Mutating a minibinder against a four helix bundle protein

The target is a four helix bundle protein from Candidatus Gottesmanbacteria: MSTFHDDKLWQEAYTAVLDLCELPDDNEVLVRAKKLGLKTLTTIADGVSRRDRRERDNKLRDAMGLIAGLRSLLSVAWAQEALDDDTFGKLDDAYESLANKLPR

The starting design is a minibinder of 73 residues: MSEKYLEKAKKKLEEMFANGEVSILDILIPIQSVIEEMKREAKKRGISLEEFREELKGFLKGVFEVLEELMKS

A model of the two together, with the target as the first chain:
Amino acid sequence: MSTFHDDKLWQEAYTAVLDLCELPDDNEVLVRAKKLGLKTLTTIADGVSRRDRRERDNKLRDAMGLIAGLRSLLSVAWAQEALDDDTFGKLDDAYESLANKLPR
Amino acid sequence: MSEKYLEKAKKKLEEMFANGEVSILDILIPIQSVIEEMKREAKKRGISLEEFREELKGFLKGVFEVLEELMKS
């Protein structure tokens, strides 16, 4: 068993959250999105560290909910023109890709 | 576009609030599901990014109005 740092899901979440955390701190919607992104990362780290397959999948499903929440907040910010098209597109695509690799 | 999706979201939200107390994350999850449906239709119809943003803005405005009514605070 490798550490969660070697896990591909975690690494993808880590890369995404680095980009997410570059967003400004002076917009409450974006601050909330960043918090969900960090929680997504730690939830994936927890899930991939579990030896029990069912517990792993339950944690990874929790991460799916966090991703859905943060993506909706990014959409709110984008609709309010607090995010430009390129930044929104990059972040939304990254988290969509991550979500597609999580268990249903 | 946005009106049919708003009605779908409204039904989901009404069912959630009828079943008890609702957290903010519990609200955002079904909203994202509807946004993804809107995105798929927009891509299928070839709607420009700017036009989709306007549709999304209208949808979100409607969702917030429904949420205000459901919360009554």

The site is largely helical. Small target residues (Gly65, Ala68, Gly69 and Ser72) face binder helix 2, while the nonpolar Val76 and Trp78 face binder helix 3. The target's Arg71, Asp85, Asp92 and Glu96 add charge to the site.

All structures and binding changes here come from a computational model that assesses predicted interfaces, and none is measured. Each variant is compared with its parent, the best design up to that point.

Binder Leu25, in helix 2, only grazes target Gly65, Leu66 and Gly69. Does the p.Leu25Val variant represent an improvement in predicted binding?

Result: No, a predicted regression, and Leu25 stays. The variant cannot be placed on the target with confidence. The shorter valine may offer too little nonpolar reach, though such light contacts hardly explain the loss.

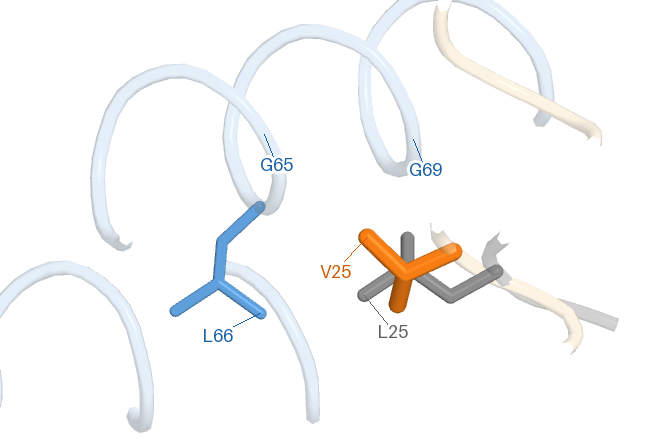
Close-up of p.Leu25Val, with the old side chain gray, the new one orange and target Gly65, Leu66 and Gly69 blue. The close-ups each come from a single predicted structure, whose polar contacts are dashed; the discussion ignores those that don't recur across predictions.

Binder Arg53, in helix 3, lies against target Trp78 and forms a salt bridge with Asp85. If we swap in p.Arg53Lys, is the binder predicted to hold onto the target any differently?

Result: Yes, it is predicted to hold on better, and this variant becomes the parent. Lys53 keeps the old contacts and adds a salt bridge to Glu81 in a target loop, which binder Lys57 now pairs with too. Lysine's smaller charged tip may fit more easily between the acidic side chains.

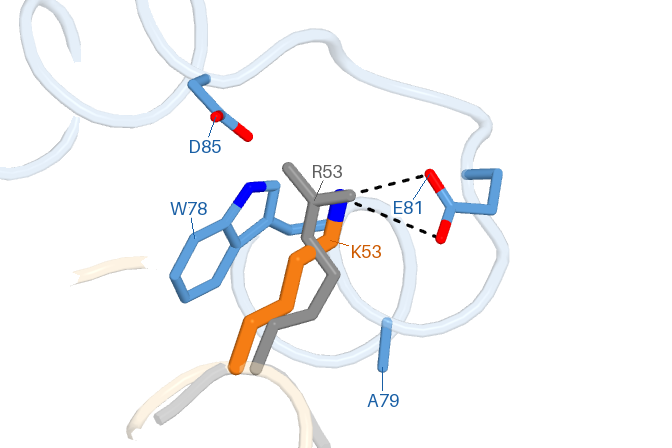
Close-up of p.Arg53Lys with target Trp78, Ala79, Glu81 and Asp85.

Binder Lys39, in helix 2, forms salt bridges with target Asp92 and Glu96 while sitting near the like charge of Arg71. Is the p.Lys39Trp variant predicted to bind less well than the parent?

Result: Yes, far less well in the model, and it is dropped. No reliable complex emerges. Pairing with the acidic residues probably matters more than escaping repulsion from Arg71, and a bulky, neutral ring cannot form salt bridges.

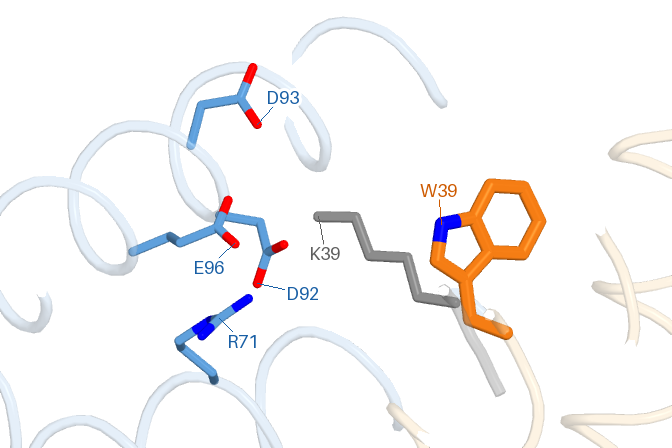
Close-up of p.Lys39Trp with target Arg71, Asp92, Asp93 and Glu96.

Binder Leu28, in helix 2, nestles against target Gly69, Ser72 and Leu73. Is p.Leu28Phe expected to be affinity-enhancing or affinity-reducing?

Result: Expected to be strongly reducing, so the parent stands. Phe28 touches target Ala68, Gly69 and Ser72 but misses Leu73, and binder Gln32 trades its packing against Ser72 for a new hydrogen bond to it. The flat ring seems unable to settle into the hollow that glycine leaves on the target helix.

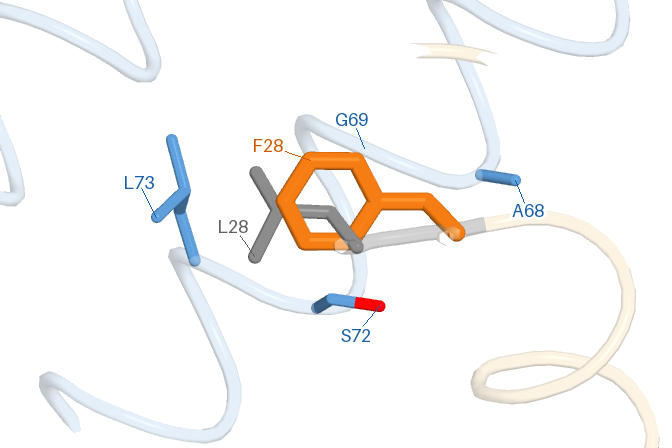
Close-up of p.Leu28Phe with target Ala68, Gly69, Ser72 and Leu73.

Binder Leu60, in helix 3, makes a nonpolar contact with target Val76. Suppose p.Leu60Tyr is introduced. What happens to predicted binding?

Result: It is predicted to weaken greatly, and Leu60 is kept. The model finds no convincing bound arrangement. Tyrosine may be too large here, and its hydroxyl would be costly to bury against valine.

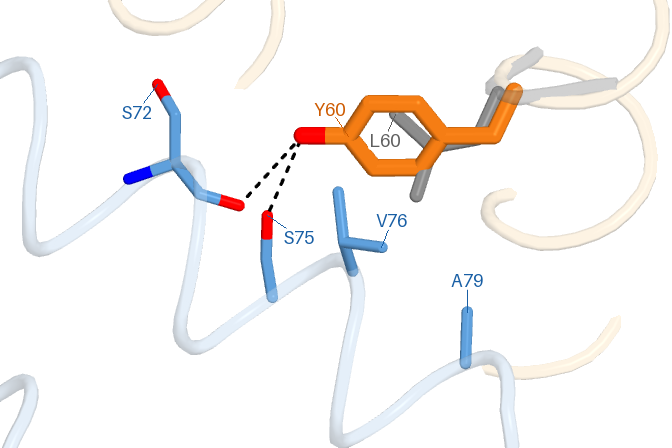
Close-up of p.Leu60Tyr with target Ser72, Ser75, Val76 and Ala79.

Binder Leu49, in helix 3, rests on target Trp78 and Asp85. Relative to the parent, is the p.Leu49Pro variant modelled as a tighter or a looser binder?

Result: Far looser in the model, and it is set aside. Its position on the target is uncertain. Proline probably lacks the reach to cover the tryptophan ring, and it may also constrain the backbone unfavorably.

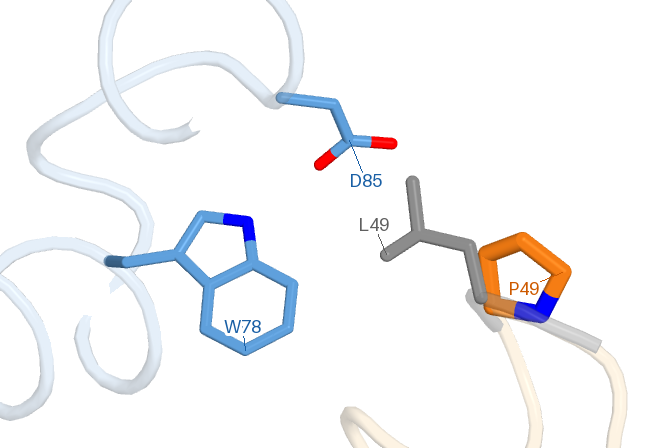
Close-up of p.Leu49Pro with target Trp78 and Asp85.

Binder Gln32, in helix 2, fits against target Ala68, Arg71 and Ser72 and hydrogen bonds to the Ser72 backbone. Does the p.Gln32Trp variant represent an improvement in predicted binding?

Result: No, a large predicted regression, so Gln32 remains. There is no dependable structure of the complex. A residue that reaches the target backbone likely has little spare room, so tryptophan could both disrupt the hydrogen bond and wedge the helices apart.

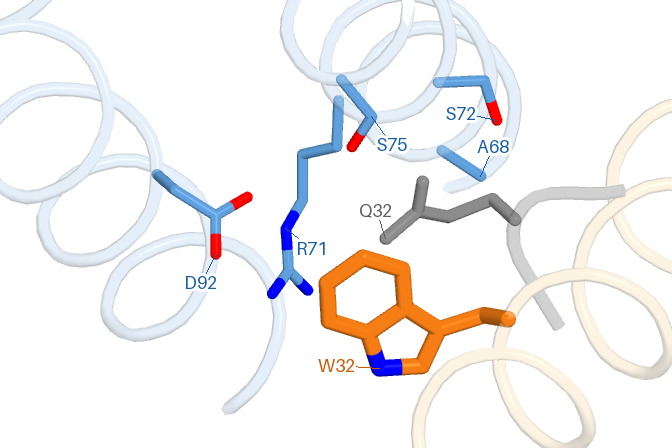
Close-up of p.Gln32Trp with target Ala68, Arg71, Ser72, Ser75 and Asp92.

The parent's Leu28 covers target Gly69, Ser72 and Leu73. If we swap in p.Leu28Pro, does the modelled hold on the target change?

Result: Yes, the binder is predicted to lose much of its hold, and the mutation is discarded. No clear binding mode appears. Proline lacks the amide hydrogen that a helix needs, so it may distort helix 2 as well as remove leucine's packing.

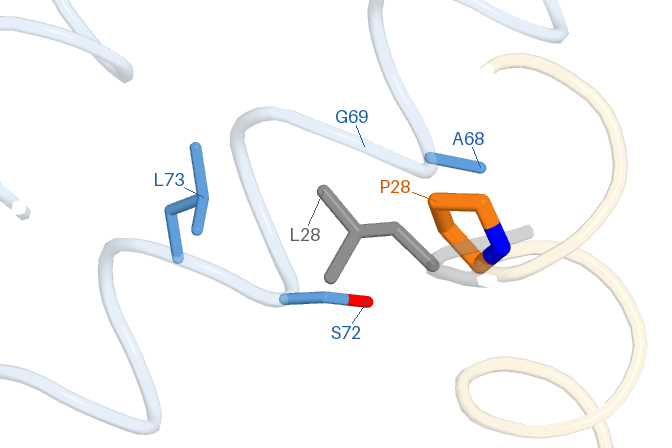
Close-up of p.Leu28Pro with target Ala68, Gly69, Ser72 and Leu73.

Binder Lys53 lies along target Trp78 and pairs with Glu81 and Asp85. Is the p.Lys53Tyr variant predicted to bind less well than the parent?

Result: Yes, predicted binding is far poorer, and Lys53 stays. The model cannot settle on a placement. Tyrosine could in principle pack against tryptophan, so the likelier problem is the missing positive charge, which both lysine and arginine supply.

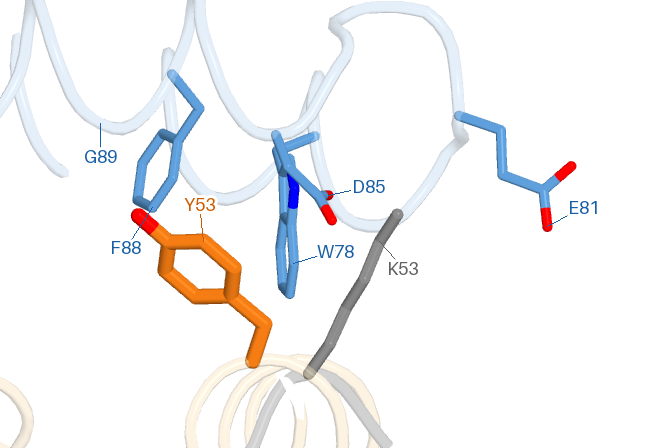
Close-up of p.Lys53Tyr with target Trp78, Glu81, Asp85, Phe88 and Gly89.

Binder Ile24, in helix 2, has no consistent contact with the target. Is p.Ile24Glu expected to be affinity-enhancing or affinity-reducing?

Result: Expected to be enhancing, and Glu24 joins Lys53 in the parent. Glu24 also lacks a regular target partner in this variant, so contacts do not explain the gain. Glutamate may suit the beginning of a helix, or feel a longer-range attraction to positive target residues.

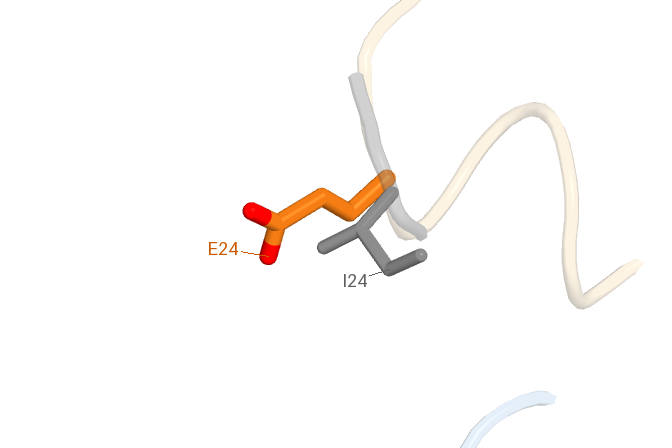
Close-up of p.Ile24Glu, with no target residue near enough to be drawn.

Binder Leu28 still meets target Gly69, Ser72 and Leu73. Suppose p.Leu28Ile is introduced. What happens to predicted binding?

Result: It is predicted to weaken sharply, leaving the parent unchanged. No trustworthy complex is found. Isoleucine matches leucine in size and nonpolar character but branches nearer the backbone, which suggests that this spot selects for shape.

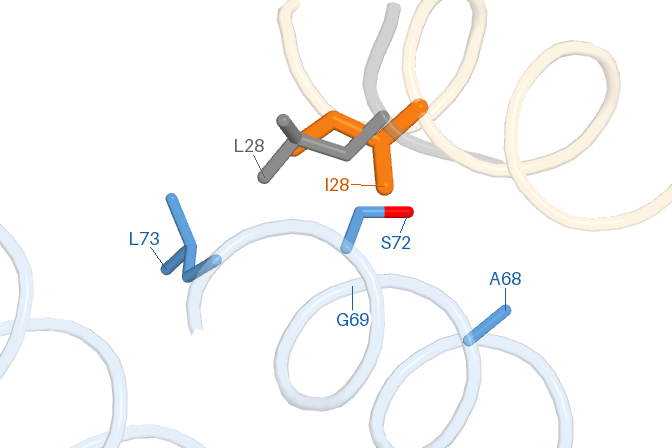
Close-up of p.Leu28Ile with target Ala68, Gly69, Ser72 and Leu73.

Binder Phe64, in helix 3, leans on target Val76. Relative to the parent, is the p.Phe64Arg variant modelled as a tighter or a looser binder?

Result: Neither; predicted affinity roughly matches that of the parent, which keeps Phe64. Arg64 makes no lasting target contact, and binder Glu50 no longer sits near the like charge of target Asp85. Either the phenylalanine contact contributes little, or reduced repulsion offsets its loss.

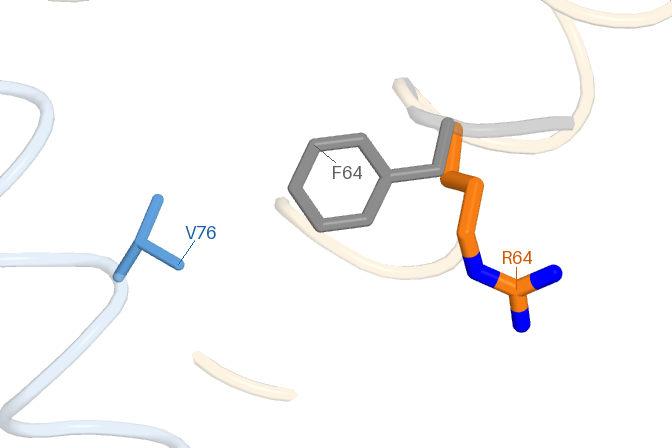
Close-up of p.Phe64Arg with target Val76.

In the current parent, binder Leu25 sits against target Gly65 and Leu66. Does the p.Leu25Ser variant represent an improvement in predicted binding?

Result: No, a large predicted regression, and it is not kept. Ser25 no longer engages the target consistently. Together with the milder loss from valine, this suggests that both length and nonpolar character help here, and serine has neither.

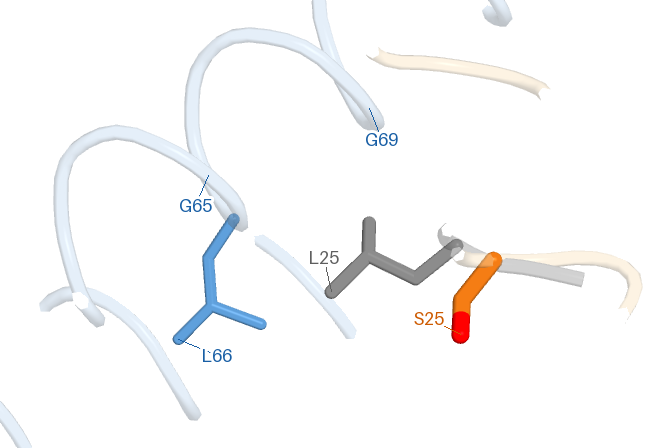
Close-up of p.Leu25Ser with target Gly65, Leu66 and Gly69.

Binder Leu28 occupies the patch formed by target Gly69, Ser72 and Leu73. If we swap in p.Leu28Lys, is the binder predicted to hold on any differently?

Result: Yes, its predicted hold is much weaker, so leucine stays. The bound arrangement is unresolved. Lysine would probably have to shed water from its charged tip in a patch with no acidic partner to compensate.

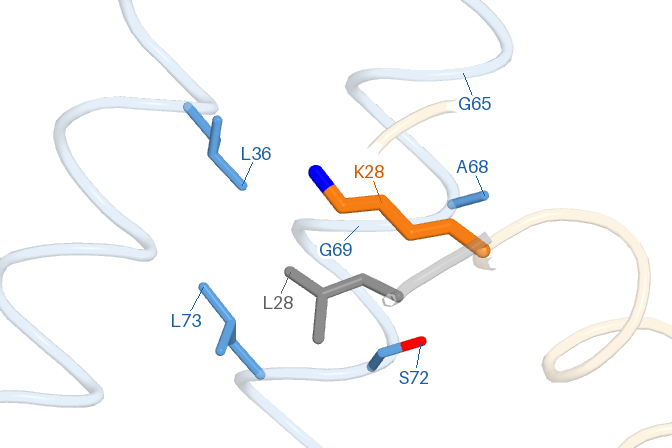
Close-up of p.Leu28Lys with target Leu36, Gly65, Ala68, Gly69, Ser72 and Leu73.

Binder Leu49 contacts target Trp78 and Asp85. Is the p.Leu49Asn variant predicted to bind less well than the parent?

Result: Yes, much less well in the model, and the parent stands. Asn49 only brushes Trp78. Since the polar asparagine suffers as proline does, without the same backbone constraint, lost nonpolar cover over the tryptophan is a plausible shared cause.

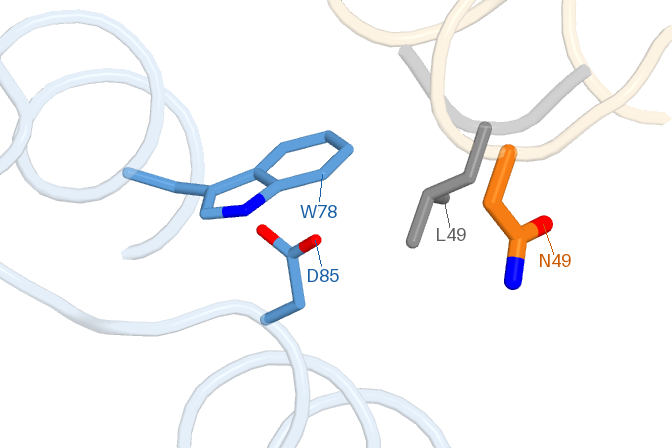
Close-up of p.Leu49Asn with target Trp78 and Asp85.

Binder Leu56, in helix 3, also presses against target Trp78. Is p.Leu56Ser expected to be affinity-enhancing or affinity-reducing?

Result: Expected to be reducing, so Leu56 is retained. Ser56 scarcely reaches Trp78, binder Leu60 leaves target Val76, and binder Gln32 loses its packing against target Ser72. Meanwhile binder Ile29 meets target Ala68, and the backbones of binder Leu28 and Gln32 gain hydrogen bonds to Ser72. These additions apparently cannot repay the nonpolar packing lost along helix 3.

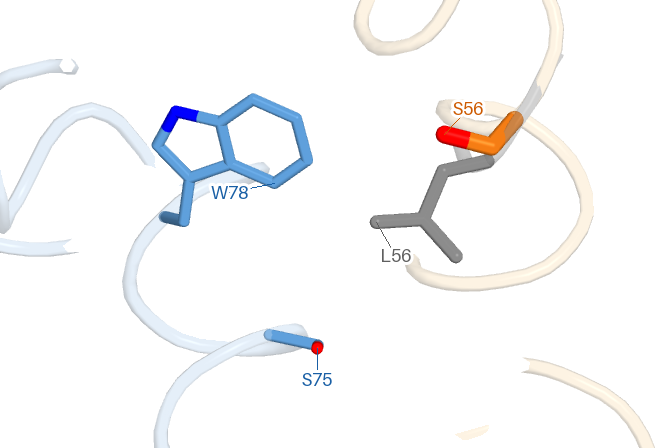
Close-up of p.Leu56Ser with target Ser75 and Trp78.

Binder Leu28 spans target Gly69, Ser72 and Leu73. Suppose p.Leu28Val is introduced. What happens to predicted binding?

Result: It is predicted to weaken greatly, and the variant is dropped. The model gives no credible placement. Valine branches near the backbone like isoleucine and is shorter, so it probably cannot fill the space that leucine's forked tip reaches.

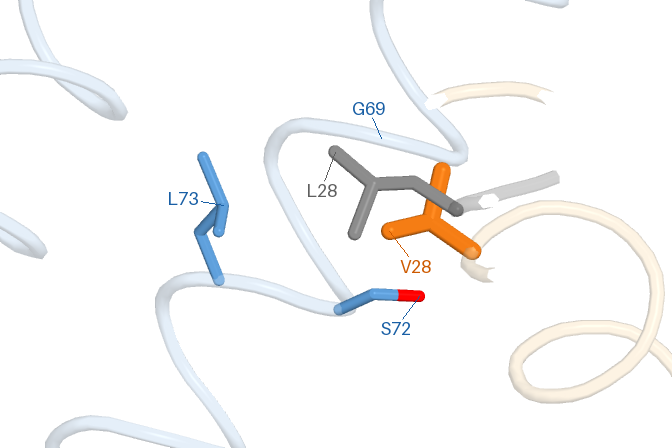
Close-up of p.Leu28Val with target Gly69, Ser72 and Leu73.

Binder Ala9 lies in helix 1 and has no regular contact with the target. Relative to the parent, is the p.Ala9Leu variant modelled as a tighter or a looser binder?

Result: Tighter in the model, and the mutation is carried forward. Leu9 also stays out of the interface, but helix 2 gains contacts: the backbone of binder Leu28 hydrogen bonds to target Ser72, binder Ile29 meets target Ala68, and binder Ile31 rests against Ser72. The larger side chain may fill out the binder's core and adjust how helix 2 is presented.

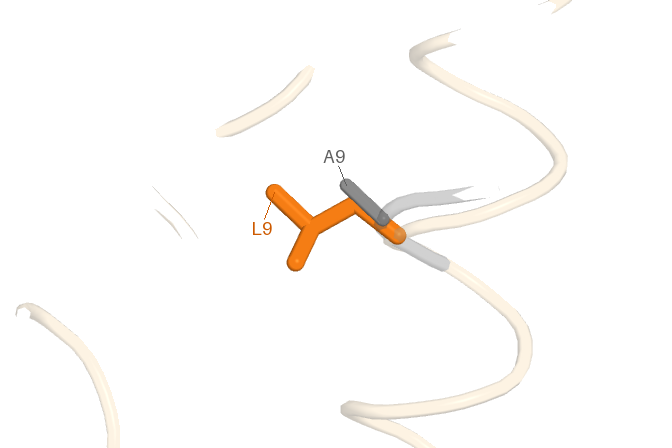
Close-up of p.Ala9Leu, with no target residue near enough to be drawn.

The best design overall is p.Ala9Leu + p.Ile24Glu + p.Arg53Lys: MSEKYLEKLKKKLEEMFANGEVSELDILIPIQSVIEEMKREAKKRGISLEEFKEELKGFLKGVFEVLEELMKS

It is predicted to bind far better than the starting design, and its interface is modelled with confidence. In this complex binder Glu24 forms a salt bridge with target Arg32. That pairing is not consistently present when the mutation first enters, so it is only a possible reason for that gain.

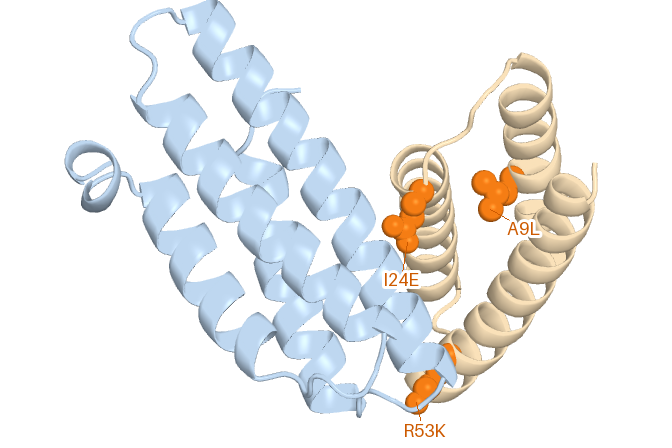
The whole final complex, with the target pale blue, the binder pale orange and the side chains that differ from the start as orange spheres.

The predictions favor a binder whose helix 2 fits closely over the target's small residues from Gly65 to Ser72. Binder position 28 calls for leucine, which far outperforms phenylalanine, proline, isoleucine, lysine and valine. Position 25 prefers leucine to valine or serine, and position 32 prefers a slim, hydrogen-bonding glutamine to tryptophan. On helix 3, the predictions favor leucines at 49 and 56 against target Trp78, and at 60 against target Val76. Binder Phe52 also touches Trp78 but is untested, while position 64 tolerates arginine.

Around that packing, the predictions favor complementary charges: binder Lys39 facing target Asp92 and Glu96, and binder Lys53 facing target Glu81 and Asp85. They also favor glutamate at binder position 24 and leucine at 9, so positions without direct contacts deserve attention. The changes to avoid are aromatic replacements at binder positions 28, 32, 39, 53 and 60, proline or small polar residues in place of interface leucines, and loss of the positive charges that face the target's acidic residues.